A loop proline, flanked by tyrosine and isoleucine, sat at the heart of the modelled binding site on small ribosomal subunit protein uS9. A series of nanobody variants was ranked against this target. All structures and outcomes were computed, and none was confirmed by experiment.

Target sequence: MSDYIIKVGKRKTAIARAIIRKGSGKFLINGYPIELYPIEILREKMLEPIRILGDRSKEIDIDVNVHGGGNTGQADATRTAMAKAIIEYFKDSDLEAEIRAYDRSMLVNDVRRKMPKKPMGYGARAKRQKSYR

Starting nanobody: DVQLVESGGGLVQPGGSLRLSCAASGRTSSIFAMGWFRQAPGKEREFIGAIRLSNGNLYYALSEKGRFTISRDNSKNTLYLQMNSLRPEDTAVYYCAAIVLDRRSREISDYWGQGTLVTVSS

Structure prediction before any mutation:
Amino acid sequence: MSDYIIKVGKRKTAIARAIIRKGSGKFLINGYPIELYPIEILREKMLEPIRILGDRSKEIDIDVNVHGGGNTGQADATRTAMAKAIIEYFKDSDLEAEIRAYDRSMLVNDVRRKMPKKPMGYGARAKRQKSYR
Amino acid sequence: DVQLVESGGGLVQPGGSLRLSCAASGRTSSIFAMGWFRQAPGKEREFIGAIRLSNGNLYYALSEKGRFTISRDNSKNTLYLQMNSLRPEDTAVYYCAAIVLDRRSREISDYWGQGTLVTVSS
């Protein structure tokens, strides 16, 4: 069946699902390379886990599907999903410690409920089949 | 909105060369990057390479062996893919894509052409 791992990152209303597998160093967000993301500070944020991973990043592919929230939330959710995915894939406690030392928030889903916003669609989590492209 | 039209596909012999073109029209000043993808039958879409229009930097997939070159004509909003030393394994539909940043709304969108078929066969 599959030799891949799925991990989830959340930031406010943004939800990112990272699929990691053995590969050649391809990192996608919603179908295209993260390096082509047009907002530089967000692009750099999303690439942080791979930069911490270093040369081992060439052994994997990560494909992120993200929805909800705004650009900043999506970038944060993506970063979290990717960080969790590489930690689980390599099962390396030194790697996990390095990520936490860099930025502990990278591993924590942040839904930010201290300043309440209008609720998301409650109980209406309908599965939608996306049109293929 | 942005429209992309690929051209230049066709039948070519192994070892041959082919140049694909992608003409962009519409709100082309909002294009952040343009690139090429391909999809062979039964396979996932594969990233080939791209250019970031803001700085001219080129990005190629790690699997490229120097046979493919991306260039552009700034005056015509046209992206090119020069393919050399073609092999039967290069047979695929080749797609042009553009990433657009709307500076007013800050929305990010992607646009795709309909693709052009390249067949490498004796």

Numbering runs sequentially along each chain and follows no antibody scheme. The proline, target Pro38, lay against binder Phe32 in CDR1 and Ile99, Leu101 and Ile108 in CDR3. Nearby, the target's helical Leu36 met binder Phe32, framework Phe47, and Ala50 and Tyr59 in CDR2. Each variant was built from and compared with the working design, meaning the best so far, which at first was the starting nanobody.

## Design 1

Phe32Tyr added a hydroxyl to a binder ring touching target Leu36 and Pro38, while Leu101Ser shortened a side chain touching target Pro38 and Ile39. With both in place, the binder was predicted to fall far short of the working design. No reliable pose emerged. Losing leucine's nonpolar surface may have mattered, but the two effects were not separated.

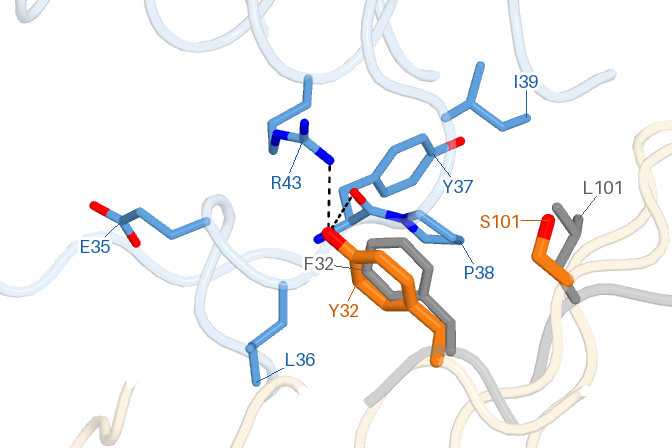
Phe32Tyr and Leu101Ser near target Leu36, Pro38 and Ile39, with old side chains gray, new ones orange and target residues blue. Only one of the repeated predictions is pictured each time, with dashes for its possible hydrogen bonds; the text counts only contacts that most of the models share.

## Design 2

Ile99Leu, Arg106His and Ile108Trp all altered CDR3. Ile99 had rested on target Tyr32 and Pro38, Arg106 had made a backbone hydrogen bond to target Asn71, and Ile108 had covered target Tyr37, Pro38 and Ile39. The computed verdict was much weaker binding than for the working design. The complex could not be modelled with confidence, so crowding by the large tryptophan was only one possible explanation.

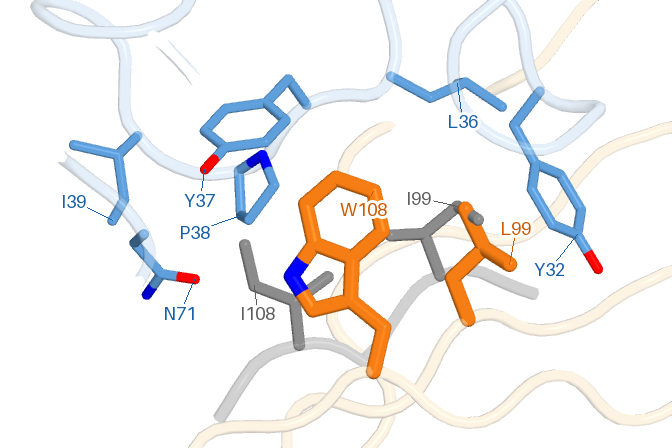
Ile108Trp and Ile99Leu beside target Tyr32, Tyr37, Pro38 and Ile39.

## Design 3

Phe32Met came with Arg52Thr and Tyr59Glu in CDR2. Phe32 had contacted target Leu36 and Pro38, Arg52 had sat near the likewise positive target Arg43, and Tyr59 had lain against target Glu35 and Leu36. These substitutions sharply reduced predicted affinity, and the binder's placement became uncertain. Removing both rings, or bringing a negative charge toward target Glu35, plausibly outweighed any relief of repulsion between the arginines.

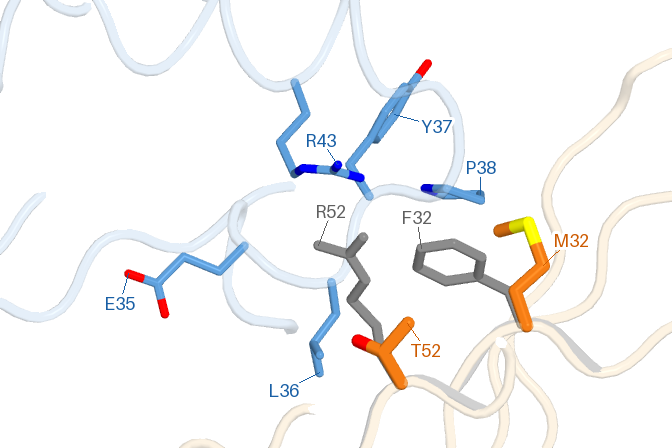
Phe32Met and Arg52Thr laid onto the earlier pose, near target Leu36, Pro38 and Arg43.

## Design 4

Phe32Tyr, at the ring touching target Leu36 and Pro38, was now paired with Asp110Leu in CDR3, where aspartate had rested against target Tyr32. Here the pair raised predicted binding greatly, and this became the working design.

Binder Tyr32 kept the contact with target Pro38 and hydrogen-bonded to target Arg43, while Leu110 lay on target Tyr32. Leucine probably suited that aromatic neighbour better than a carboxylate, which is costly to shield from water, though either substitution could have driven the gain. The result also cast suspicion on Leu101Ser in design 1.

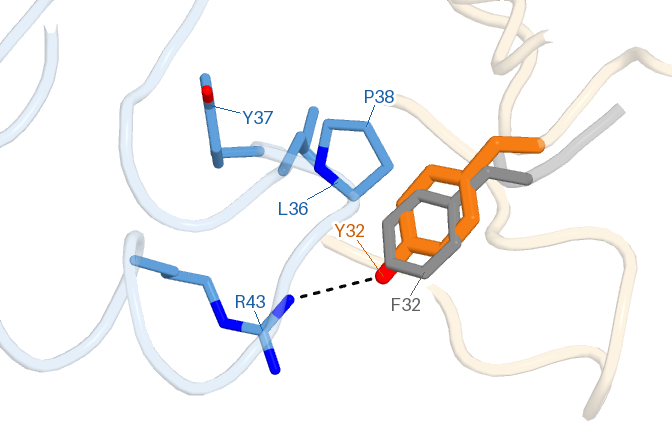
Phe32Tyr with target Leu36, Tyr37, Pro38 and Arg43.

## Design 5

Arg52Ser removed the binder's charge near target Arg43, and Leu110Tyr replaced the leucine on target Tyr32. With these in place, the binder was expected to underperform the working design. Ser52 found no lasting partner, while Tyr110 still touched target Tyr32. A rigid ring may have fitted less well there, but the contacts did not settle the cause.

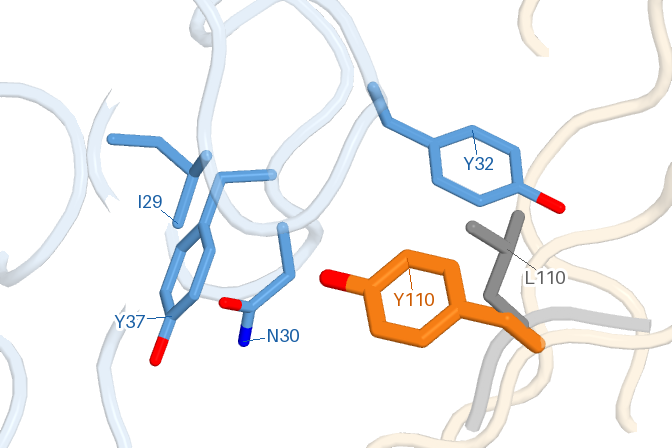
Leu110Tyr near target Ile29, Asn30, Tyr32 and Tyr37.

## Design 6

Arg52Ile, Glu107Arg and Leu110Met were combined. Arg52 had been close to target Arg43, Glu107 in CDR3 had lacked a consistent target contact, and Leu110 had touched target Tyr32. The prediction was improved binding, and all three were carried into the working design.

Ile52 grazed target Leu36, Arg107 had no regular partner, and Met110 stayed on target Tyr32. Binder Ile108 gained contact with target Asn71, while binder Tyr32 lost its hydrogen bond to target Arg43. Reduced charge repulsion and methionine's flexibility may have helped, although neither was tested alone.

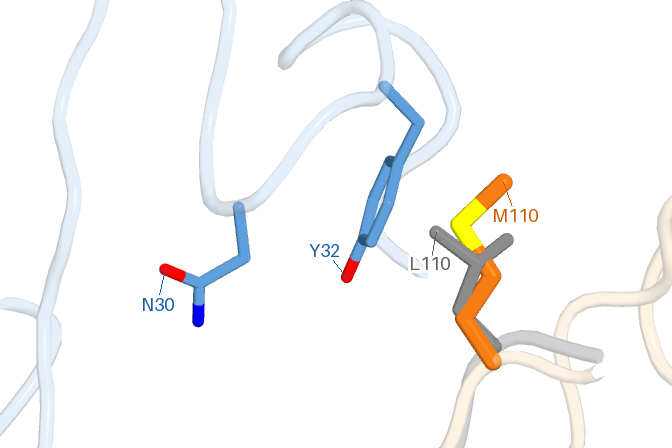
Leu110Met beside target Asn30 and Tyr32.

## Design 7

Tyr32Val, Ile99Val and Arg106Ser each shortened a binder side chain. Binder Tyr32 had covered target Pro38, Ile99 had bridged target Tyr32 and Pro38, and Arg106 had supplied the backbone hydrogen bond to target Asn71. The substitutions greatly reduced computed affinity and left no dependable pose. The valines may have been too short to maintain the packing around the proline.

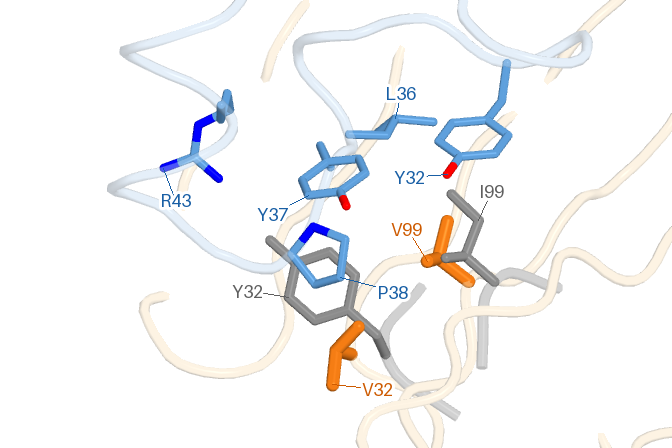
Binder Ile99Val and Tyr32Val near target Tyr32, Leu36 and Pro38.

## Design 8

Tyr32Phe, Ile99Trp and Met110Ile changed the binder ring on target Pro38, the isoleucine between target Tyr32 and Pro38, and the methionine on target Tyr32. Here the combination lowered predicted binding steeply.

The binder adopted a different pose. Its Phe32 met target Leu36, Trp99 lay against target Leu36 and Tyr32 and hydrogen-bonded to the latter, and Ile110 only brushed that tyrosine. Tryptophan's bulk may have forced a rearrangement that the new hydrogen bond could not repay.

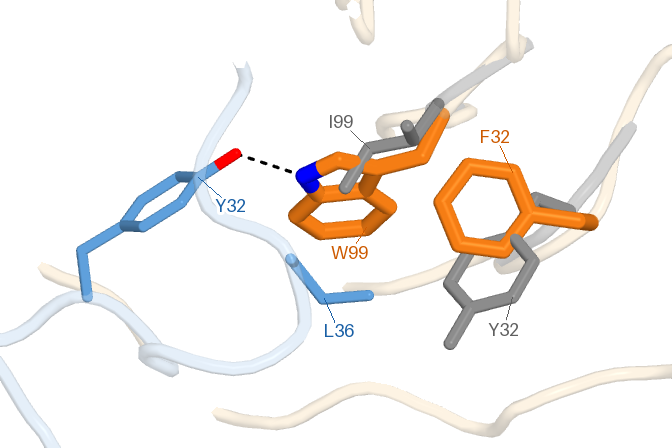
Binder Ile99Trp and Tyr32Phe with target Tyr32 and Leu36, the old binder laid onto the new pose.

## Design 9

Ile99Met alone replaced the branched side chain touching target Tyr32 and Pro38. With it in place, the binder was predicted to trail the working design by a wide margin. Met99 kept both partners, but binder Ile108 lost target Ile39 and Asn71, and framework Glu44 lost its salt bridge to target Arg21. These losses elsewhere suggested that isoleucine's shape helped seat the whole interface, something hydrophobicity alone did not ensure.

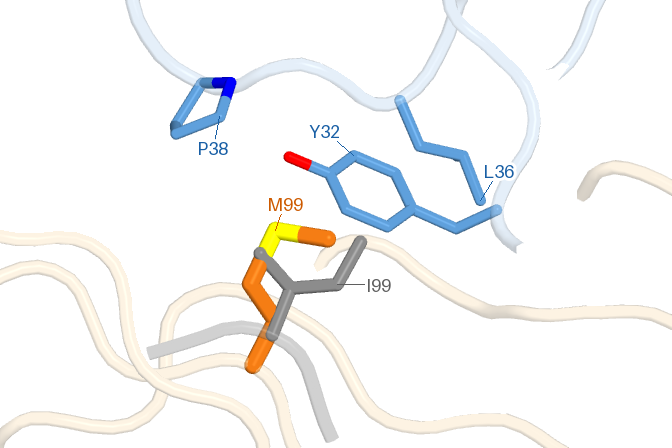
Ile99Met among target Tyr32, Leu36 and Pro38.

## Design 10

Tyr32Lys exchanged the binder ring on target Pro38 for a flexible, positively charged chain. The computed verdict was greatly weakened binding, with no trustworthy pose. Aromatic faces generally pack well against proline, so lysine probably gave up a good fit, and it may also have been repelled by target Arg43.

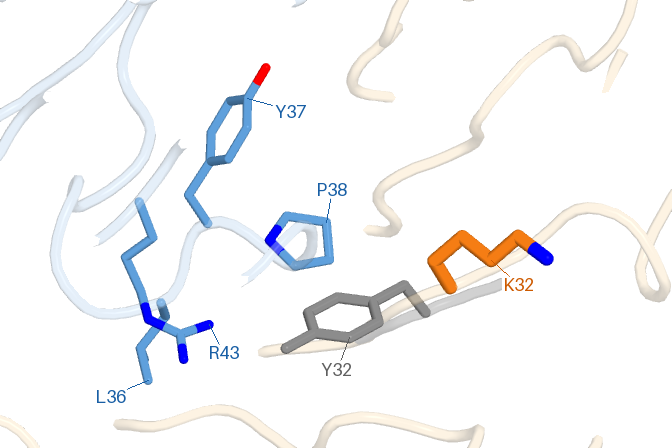
Binder Tyr32Lys near target Leu36, Pro38 and Arg43.

## Design 11

Tyr59Leu replaced a CDR2 ring that lay against target Leu36. The substitution enhanced predicted affinity and was kept in the working design. Leu59 retained the same partner, while binder Ile108 lost its contact with target Asn71. The contacts offered no clear explanation, but a smaller aliphatic side chain may have nestled more closely against the target's leucine.

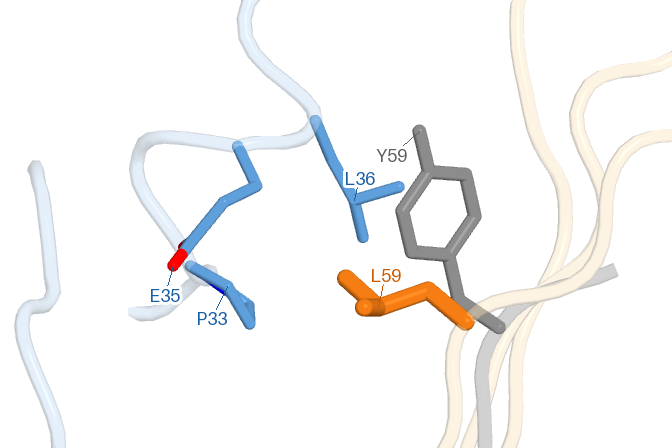
Tyr59Leu beside target Pro33, Glu35 and Leu36.

## Design 12

Leu59Phe, Ile108Leu and Met110Leu each swapped one hydrophobic side chain for another. Leu59 had touched target Leu36, Ile108 had spanned target Tyr37 to Ile39, and Met110 had met target Tyr32. Here the set lowered modelled binding sharply.

Phe59 and Leu110 kept their partners, but Leu108 no longer reached target Ile39. Binder Ile99 lost target Leu36, and the salt bridge from binder Glu44 to target Arg21 disappeared. Altered branching at position 108 may have contributed, though it was not isolated.

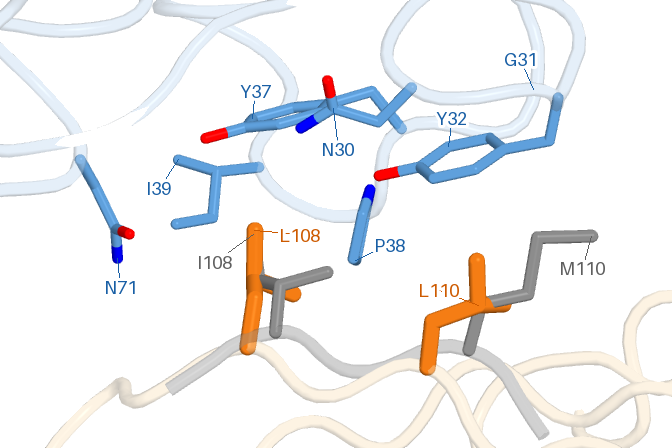
Ile108Leu and Met110Leu with target Tyr32, Tyr37, Pro38 and Ile39.

## Design 13

Ile99Phe was paired with Ile108Leu. Ile99 had contacted target Tyr32, Leu36 and Pro38, and Ile108 had covered target Tyr37 to Ile39. With both in place, the binder was expected to perform far below the working design.

Phe99 lost target Pro38, and Leu108 now lay on target Tyr32 and Pro38. Framework Phe37 and Phe47 parted from target Tyr32 and Leu36, respectively. The backbone hydrogen bond to target Asn71 passed from binder Arg106 to Ser105, while Arg106 met target Ile39 and binder Leu59 reached target Glu35. The pattern suggested a binder nudged out of register, perhaps by the larger ring.

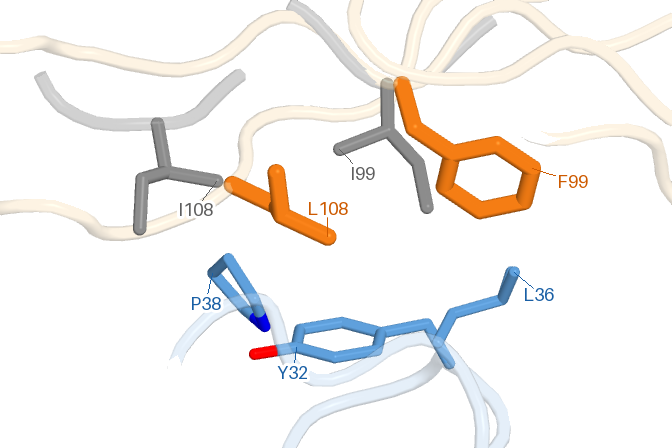
Ile108Leu and Ile99Phe with target Tyr32, Leu36 and Pro38, the old binder laid onto the new pose.

## Design 14

Ala50Val and Leu101Tyr enlarged binder side chains touching target Leu36 and Pro38, respectively. The prediction was much weaker binding than for the working design. Both kept their partners and Tyr101 also reached target Ile39, but binder Ile99 lost target Pro38. Extra bulk at either position may have lifted that isoleucine off the proline.

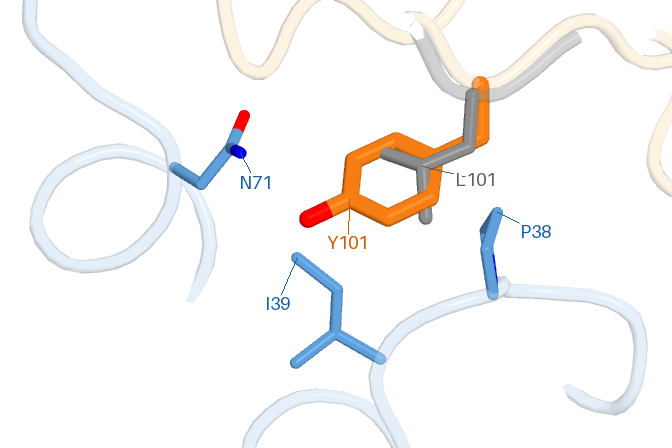
Leu101Tyr near target Pro38, Ile39 and Asn71.

## Design 15

Ile99Tyr introduced a phenol ring where isoleucine had met target Tyr32, Leu36 and Pro38. The substitution severely reduced predicted affinity, and no convincing pose was found. As with the earlier variants at this position, the likeliest reading was a space closely matched to isoleucine.

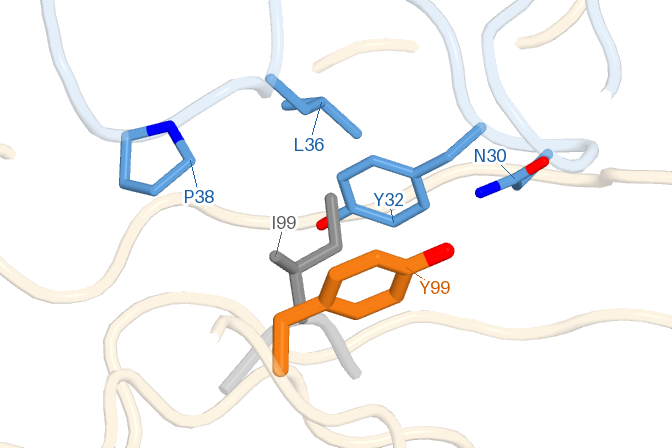
Ile99Tyr among target Asn30, Tyr32, Leu36 and Pro38.

## Design 16

Tyr32Gln, Ala50Leu and Ile52Leu were made together. Binder Tyr32 had rested on target Pro38, Ala50 had touched target Leu36, and Ile52 had only skimmed that leucine. Here the combination lowered computed binding greatly, leaving the pose unresolved. Loss of the ring and crowding at position 50 were both plausible causes.

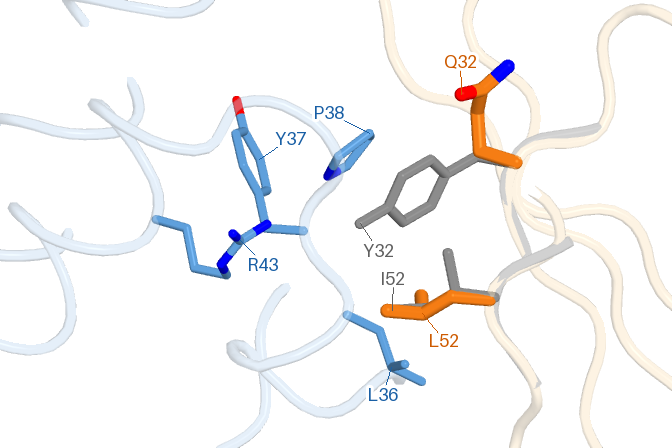
Binder Tyr32Gln and Ile52Leu laid onto the earlier pose, near target Leu36, Pro38 and Arg43.

## What the predictions favored

Design 11 was the best overall, with predicted binding far above that of the start. It carried Phe32Tyr, Arg52Ile, Tyr59Leu, Glu107Arg and Asp110Met.

Final sequence: DVQLVESGGGLVQPGGSLRLSCAASGRTSSIYAMGWFRQAPGKEREFIGAIILSNGNLLYALSEKGRFTISRDNSKNTLYLQMNSLRPEDTAVYYCAAIVLDRRSRRISMYWGQGTLVTVSS

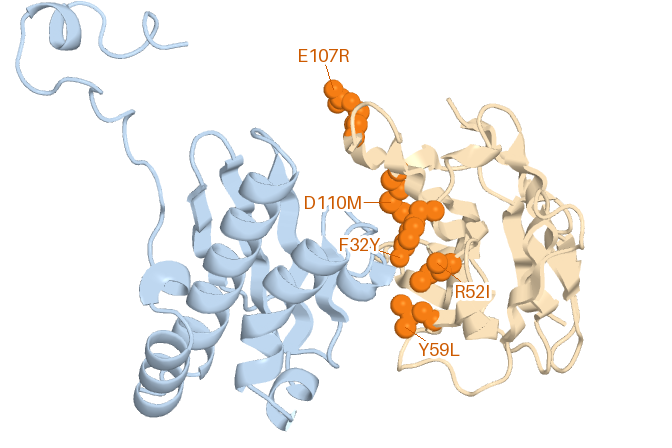
The whole final complex, with the target pale blue, the binder pale orange and side chains that differ from the start as orange spheres.

Its confidently modelled interface was mainly a close, nonpolar fit. Binder Ile99 bridged target Tyr32, Leu36 and Pro38, while Ile108 covered target Tyr37 to Ile39. Every design replacing either isoleucine ranked far lower, although only position 99 was changed alone. Binder Phe37 on target Tyr32 and binder Phe47 on target Pro33 and Leu36 added framework packing. Polar support came from the binder's Glu44 salt bridge to target Arg21 and its Arg106 backbone hydrogen bond to target Asn71.

Around those isoleucines, the predictions favored an aromatic ring at binder position 32 and leucine at 101 against target Pro38, with alanine at 50 and leucine at 59 against target Leu36. Evidence from combined substitutions also pointed to methionine at 110 and isoleucine at 52. The changes to avoid were lysine at 32, any reshaping of position 99 and, less certainly, added bulk at 50, 101 or 108.